The target is an ACT domain-containing protein from Actinomycetota.

Target sequence: MPVQQLTVFLENQTGRLAEVTRILKEADINLKGFSTTEARDYGILRLIVSNTETARMKLKEAGFTTHIADAICIKVEDKPGELYKILELLAGEKINIDYIYVIADTRLVLSVSDIEKTESILKKNGAALC

Starting nanobody, numbered sequentially along the chain: DVQLVESGGGLVQAGGSLRVSCAASGRTSDIVLTGWFRQAPGKEREFVAAIFPANDYSYYADSVKGRFTISRDSAKNTVYLQMNSLKPEDTAVYYCAAVAVSTSSNNNGEKITTYWGQGTQVTVSS

The two are predicted to dock like this:
């Protein structure tokens, strides 16, 4: 099953990022992981949270632009070469990975060109899906 | 996809005013930010102004602050740049840019894309 990722577009990264975390705290939403990317004139915050739709609604009420998309979540054992094996497998199947980031408990979130195909390949090859 | 078309450029005397427009078509609901950039001959493209449609927050480069105003008309999917107190150094091709986010089918995840218009020439004579 893919996980839901909540993306938030930030006008002023420092002040608005703190506001995002406050809103999540006040809504009792657990932050399982995040990634930030700075574009020239705005910020991109990607979140994995305990309740994606509630987080989206609260952030929208506060004036943030948000987006929900599916992403692949895998658990990778903390051993040499485990991530390489997965990435090489996906490359061999011509799956494009747009971005990847780490979240809690040695899990990885991957944005891929073909979610359904990627899930099938990973399952067939015994990868641990979240 | 999003298409952007700028209009309203032209020749104006120093101290004058001009308004340029950026009309968006296609998947305009995907747009999260629209802005203006400009490029003078022999120089790098530089940021001018931007507006977030979700909350109308706008911001400006220091060089134009107080003289230029960005605004939008959601009914027309159009963003405007009102340029007042124009100076010869404002001479440039003005480009509209839109940052859009899309969600593909089960086969694709999130994609963030910047779309550019073809530009409109603004010339400020001394």
């Amino acid at each position: 099953m893919p996980v839901q990722q909540l993306t938030v577009f930030l006008e002023n990264q420092t002040g608005r990022l703190a506001e995002v975390t406050r809103i999540l705290k006040e809504a009792d939403i657990n932050l399982k992981g995040f990634s930030t990317t700075e574009a020239r004139d705005y910020g991109i915050l990607r979140l994995i949270v305990s309740n994606t739709e509630t987080a989206r609604m609260k952030l929208k009420e506060a004036g943030f632009t948000t987006h929900i998309a599916d992403a692949i979540c895998i658990k990778v054992e903390d051993k040499p070469g485990e991530l390489y094996k997965i990435l090489e497998l996906l490359a061999g199947e011509k799956i494009n990975i747009d971005y990847i980031y780490v979240i809690a408990d040695t899990r990885l979130v991957l944005s891929v060109s073909d979610i359904e195909k990627t899930e099938s390949i990973l399952k067939k090859n015994g990868a641990a899906l979240c | 996809d999003v298409q952007l078309v700028e209009s309203g450029g032209g020749l104006v005397q120093a101290g004058g005013s001009l308004r340029v427009s950026c009309a968006a078509s296609g998947r305009t609901s995907d747009i999260v930010l629209t802005g203006w950039f400009r490029q003078a001959p022999g120089k790098e493209r530089e940021f001018v102004a931007a507006i977030f449609p979700a909350n109308d927050y706008s911001y400006y480069a220091d060089s134009v602050k107080g003289r230029f105003t960005i605004s939008r008309d959601s009914a027309k999917n159009t963003v405007y740049l009102q340029m007042n107190s124009l100076k010869p150094e404002d001479t440039a091709v003005y480009y509209c840019a839109a940052v859009a986010v899309s969600t593909s089918s089960n086969n694709n995840g999130e994609k963030i894309t910047t779309y550019w218009g073809q530009g409109t020439q603004v010339t400020v004579s001394s």

Every structure and binding outcome here is a computed prediction, with no experimental measurement behind it.

## Round 1: positions 59 and 108

Asparagine in place of the binder's Tyr59, with arginine in place of Asn108, is predicted to be favorable for binding. In CDR3, Asn108 only grazes target Ile115, whereas arginine forms salt bridges with target Asp70, Glu116 and Glu119, plus a backbone hydrogen bond to Asp70. In CDR2, Asn59 gives up tyrosine's packing and hydrogen bond with target Asp41. Placing a positive charge in an acidic patch plausibly outweighs that loss. This variant becomes the reference.

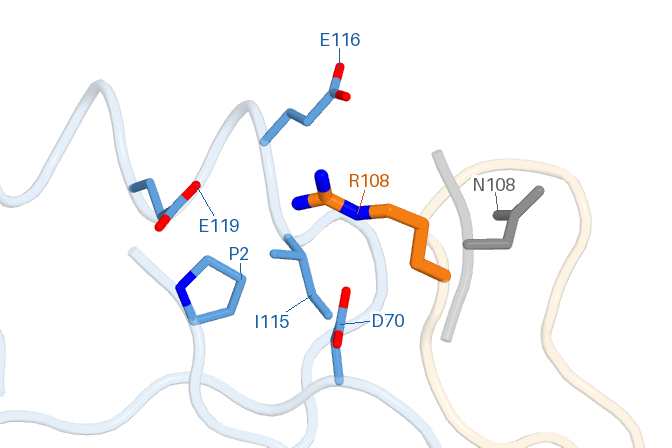
Arginine in place of Asn108 near target Asp70, Glu116 and Glu119, with the old side chain overlaid in gray, the new one orange and target residues blue. Here and below, any dashes link polar atoms that lie close in one sampled model; the text counts only contacts that most of the models share.

## Round 2: positions 54 and 109

With histidine in place of Ala54 and phenylalanine in place of Gly109, predicted binding suffers badly. Both original residues hardly reach the target. The new rings pack on target Gly63 and Ser113 respectively, while binder Glu110 loses a hydrogen bond to target Gln5. Extra bulk may fit poorly at either site.

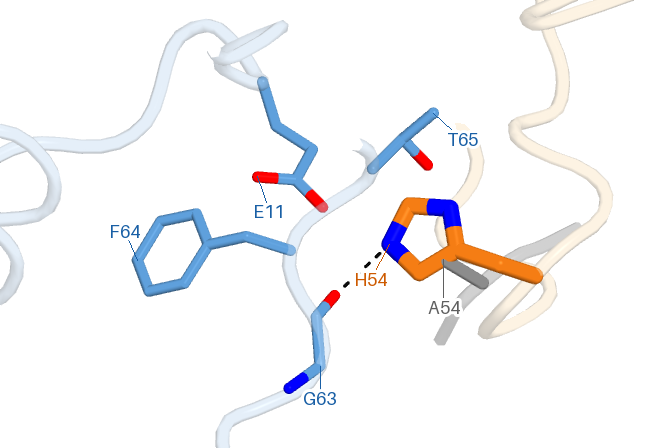
Histidine in place of Ala54, near target Gly63 and Thr65.

## Round 3: positions 33 and 105

In this binder, arginine in place of Leu33 and proline in place of Ser105 boost predicted binding. Leu33, in CDR1, packs on target Tyr42. Arginine's long side chain keeps that contact and adds packing and a salt bridge with target Asp41. CDR3 position 105 has no lasting contact before or after, so any contribution from proline would be indirect. Both substitutions join the reference.

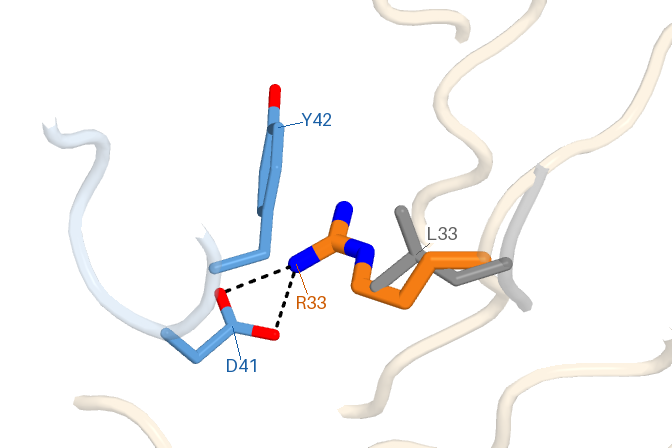
Arginine in place of Leu33, beside target Asp41 and Tyr42.

## Round 4: positions 33 and 54

The variant with leucine in place of both Arg33 and Ala54 is predicted to bind more weakly than the reference. Leu54 gains packing on target Gly63, Phe64 and Thr65, but Leu33 retains only target Tyr42. The missing salt bridge to target Asp41 is a reasonable suspect.

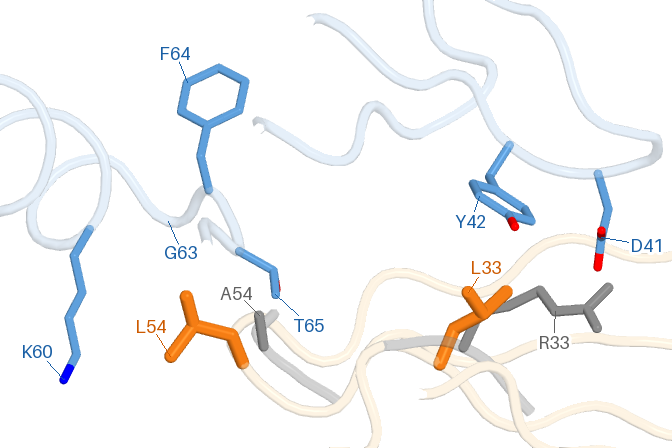
Leucine in place of Ala54 and Arg33, with target Asp41, Tyr42 and Gly63 to Thr65.

## Round 5: positions 33 and 103

Here's my read on leucine in place of Arg33 with asparagine in place of Thr103: probably a loss in affinity, going by the prediction. In CDR3, Thr103 hydrogen-bonds to target His67. Asparagine keeps one such bond, adds another to the target's Ile68 backbone and packs on its Ala69. That looks useful, but the salt bridge from position 33 is gone again.

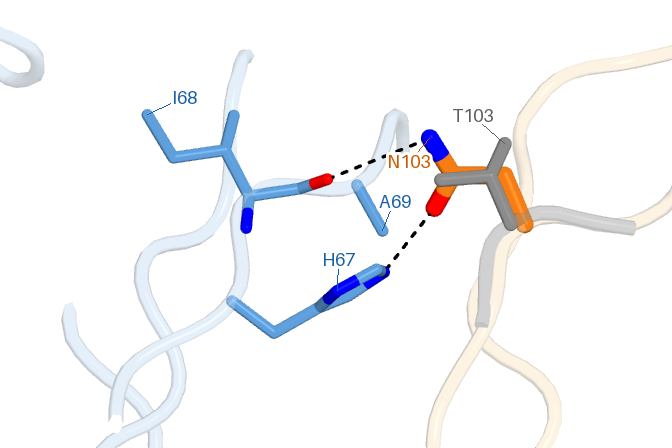
Asparagine in place of Thr103, along target His67, Ile68 and Ala69.

## Round 6: positions 59 and 103

Tyrosine in place of Asn59, with asparagine in place of Thr103, is expected to be beneficial for binding relative to the reference. Where Asn59 makes only glancing contact, the restored tyrosine packs on target Asn12 and Asp41 and hydrogen-bonds to the latter's backbone and side chain. Asn103 repeats its round 5 contacts, this time with Arg33 intact. The credit cannot be split, and both substitutions enter the reference.

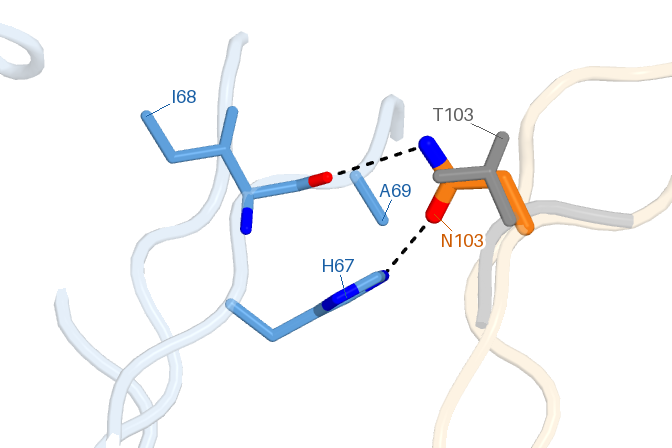
Asparagine in place of Thr103, with target His67 to Ala69.

## Round 7: positions 52 and 57

For tyrosine in place of Phe52 and asparagine in place of Tyr57, both in CDR2, the predicted effect is unfavorable. Phe52 packs on target Phe9, Glu11 and Tyr42, but tyrosine keeps only Glu11. Asn57 trades ring packing on target Glu11 and Gln13 for a hydrogen bond to Glu11. Binder Tyr59 also lets go of target Asp41, which may add to the cost.

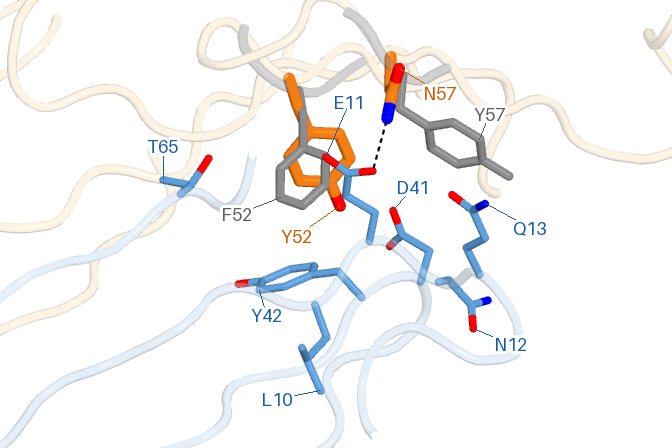
Tyrosine in place of Phe52 and asparagine in place of Tyr57, around target Glu11, Gln13 and Tyr42.

## Round 8: positions 52 and 55

With tyrosine in place of Phe52 and arginine in place of Asn55, modelled binding suffers sharply. Asn55 hydrogen-bonds to target Glu11 and the Gly63 backbone. Arginine keeps the backbone bond and forms a salt bridge with Glu11, but sits close to target Arg16, where repulsion could offset the gain. Tyr52 leaves target Phe9 and hydrogen-bonds to target Asp41, while binder Tyr59 loses its own bonds there.

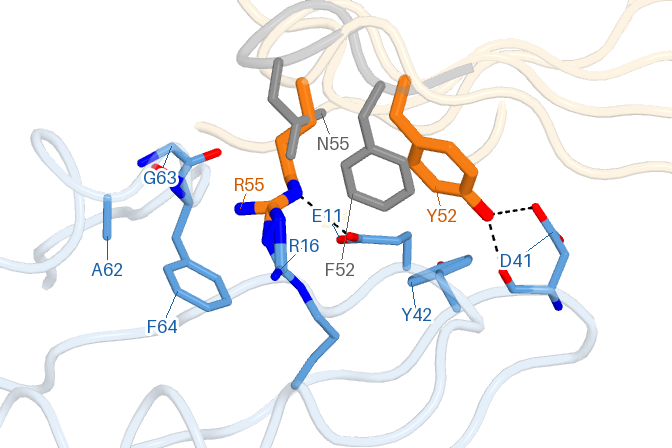
Tyrosine in place of Phe52 and arginine in place of Asn55, near target Glu11, Arg16 and Asp41.

## Round 9: positions 54 and 109

Proline in place of both Ala54 and Gly109 greatly reduces predicted binding. The prolines add packing on target Thr65 and Ser113 respectively, but binder Asn55 loses its hydrogen bond to target Glu11, and Tyr59 loses one to target Asp41. Proline restricts the backbone and may distort either loop.

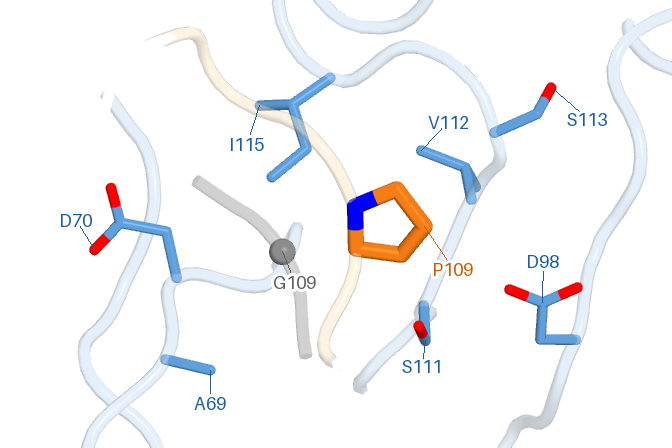
Proline in place of Gly109, near target Asp70 and Ser113.

## Round 10: positions 101 and 109

With leucine in place of Val101 and phenylalanine in place of Gly109, the design is expected to bind far more weakly than the reference. In CDR3, Val101 packs on target Phe9 and His67, while leucine keeps only His67. Phe109 packs broadly, including on target Asp70, Val112 and Ile115, yet binder Asn55 and Tyr59 lose hydrogen bonds across in CDR2. Local bulk may be unsettling the wider fit.

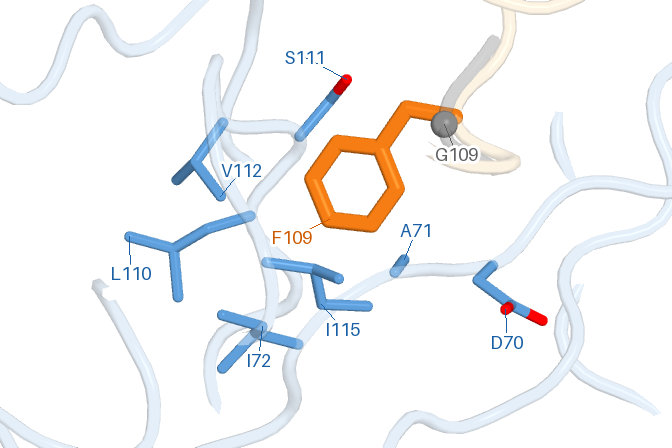
Phenylalanine in place of Gly109, among target Asp70, Val112 and Ile115.

## Round 11: positions 52 and 57

My read on tyrosine in place of Phe52 with arginine in place of Tyr57: probably no real difference in predicted affinity. The binder shifts on the target. Tyr52 leaves target Tyr42, keeps Phe9 and hydrogen-bonds to Glu11. Arg57 moves off target Glu11 and Gln13 onto Gly63, near the like charge of Arg16. Binder Tyr59 loses its bonds to target Asp41, but Arg33 gains a salt bridge with Glu11, so gains and losses may cancel. The reference stays.

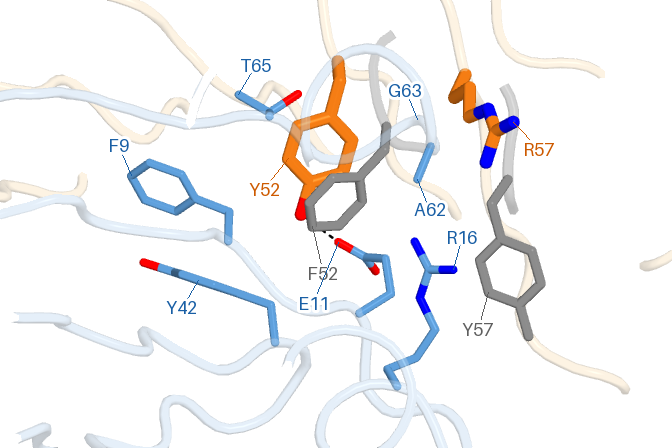
Tyrosine in place of Phe52 and arginine in place of Tyr57, with target Phe9, Glu11, Arg16 and Gly63.

## Round 12: positions 33 and 107

Isoleucine in place of Arg33, with glycine in place of Asn107, is predicted to be very detrimental to binding. Isoleucine packs on target Tyr42 but cannot pair with Asp41. In CDR3, Asn107 hydrogen-bonds to the target's Ser113 backbone and packs on its Ile115, and glycine leaves only faint contact. Two anchors disappear together.

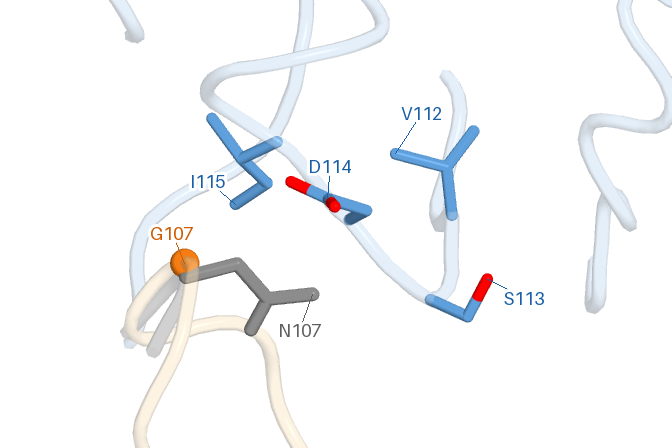
Glycine in place of Asn107, near target Ser113 and Ile115.

## Round 13: positions 32 and 102

For leucine in place of Val32 and aspartate in place of Ser102, the predicted effect is strongly unfavorable. In the reference, CDR1's Val32 packs on target Phe9 and Thr65, and CDR3's Ser102 just brushes target His67. The variant cannot be placed reliably on the target, so contacts do not explain the drop.

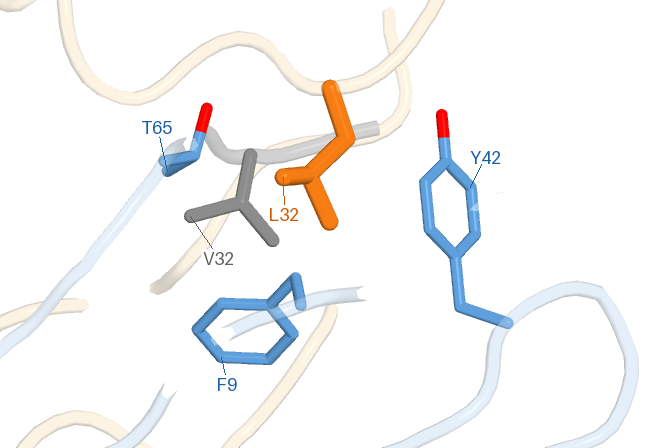
Leucine in place of Val32, with target Phe9, Tyr42 and Thr65.

## Round 14: positions 99 and 103

With tyrosine in place of Val99 and leucine in place of Asn103, expected binding suffers heavily. In CDR3, Tyr99 packs on target Tyr42 as valine does, while binder Phe52 loses its contact with that ring. Leu103 lies against target His67 and Ala69 but cannot make asparagine's hydrogen bonds. Crowding at one site and lost polar pairing at the other could both contribute.

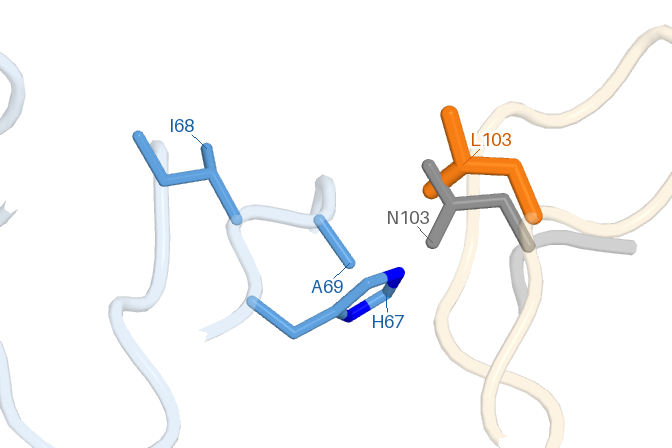
Leucine in place of Asn103, along target His67, Ile68 and Ala69.

## Round 15: positions 33 and 107

Leucine in place of Arg33 and glycine in place of Asn107 markedly reduce predicted binding. As in round 12, the salt bridge to target Asp41 and the hydrogen bond to target Ser113 both vanish. Every variant that removes Arg33 fares worse, which suggests its charge matters, although it is never changed alone.

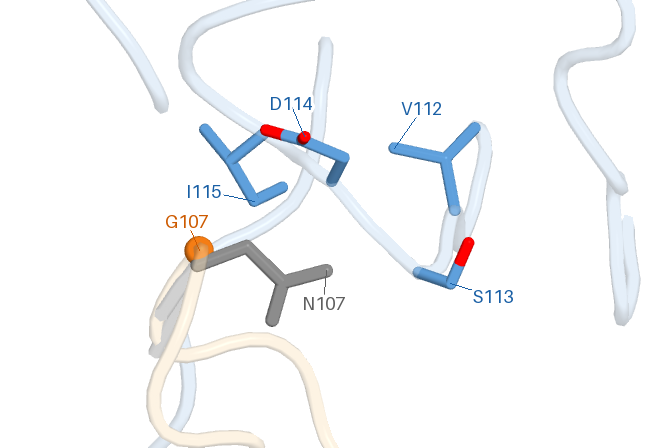
Glycine in place of Asn107, beside target Ser113, Asp114 and Ile115.

## Round 16: positions 99 and 109

The variant with leucine in place of Val99 and proline in place of Gly109 is predicted to bind more weakly than the reference. Leu99 keeps target Tyr42 and adds Phe9, and Pro109 packs on target Ile115. However, neighboring Arg108 loses its salt bridge, backbone bond and packing with target Asp70. Glycine may permit a loop shape that neither proline nor phenylalanine suits.

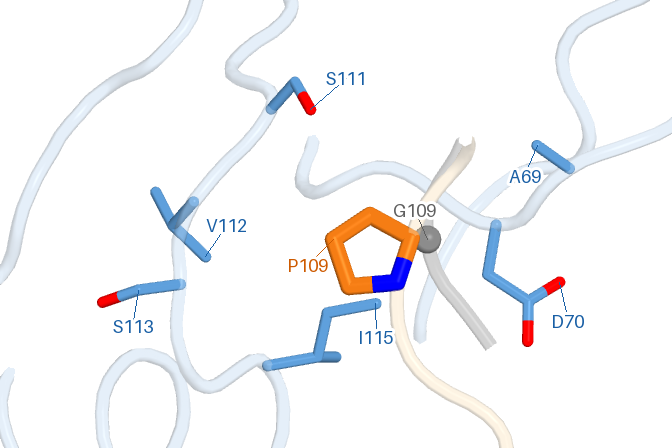
Proline in place of Gly109, near target Asp70 and Ile115.

## The final design and what the target favors

The round 6 design is the best overall, with a confidently modelled interface and far better predicted binding than the start. It carries Arg33, Asn103, Pro105 and Arg108, with the original Tyr59 restored.

Final sequence: DVQLVESGGGLVQAGGSLRVSCAASGRTSDIVRTGWFRQAPGKEREFVAAIFPANDYSYYADSVKGRFTISRDSAKNTVYLQMNSLKPEDTAVYYCAAVAVSNSPNNRGEKITTYWGQGTQVTVSS

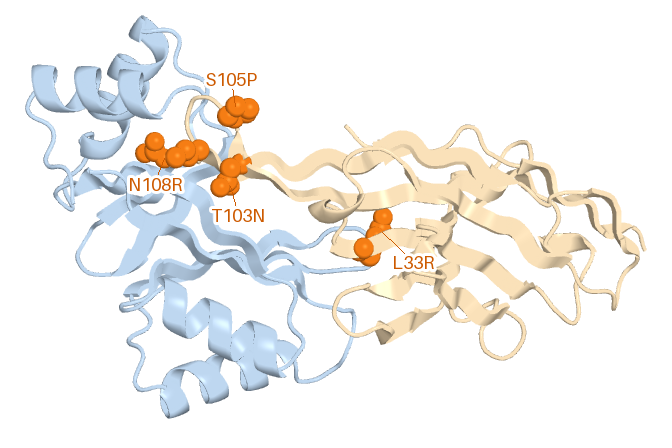
The final complex, with the target pale blue, the binder pale orange and side chains that differ from the start as orange spheres.

Substitutions always come in pairs, so preferences at single positions are inferences. The predictions favor positive charge facing two target aspartates: binder Arg33 at Asp41, backed by Tyr59's hydrogen bonds, and Arg108 at Asp70. Binder Glu110 supplies the opposite charge for target Arg46.

The target's Phe9 and Tyr42 appear to suit hydrophobic partners, provided by binder Val32, Phe52, Val99, Val101 and Ile112. Its exposed backbone at Gly63, Ile68 and Ser113 finds hydrogen-bonding partners in binder Asn55, Asn103 and Asn107.

The predictions argue against removing Arg33, enlarging Ala54 or the valines, replacing Gly109, or stripping those asparagines of their polar groups. Arginine near target Arg16 brings no predicted gain, and added packing tends not to pay when existing hydrogen bonds or salt bridges are lost.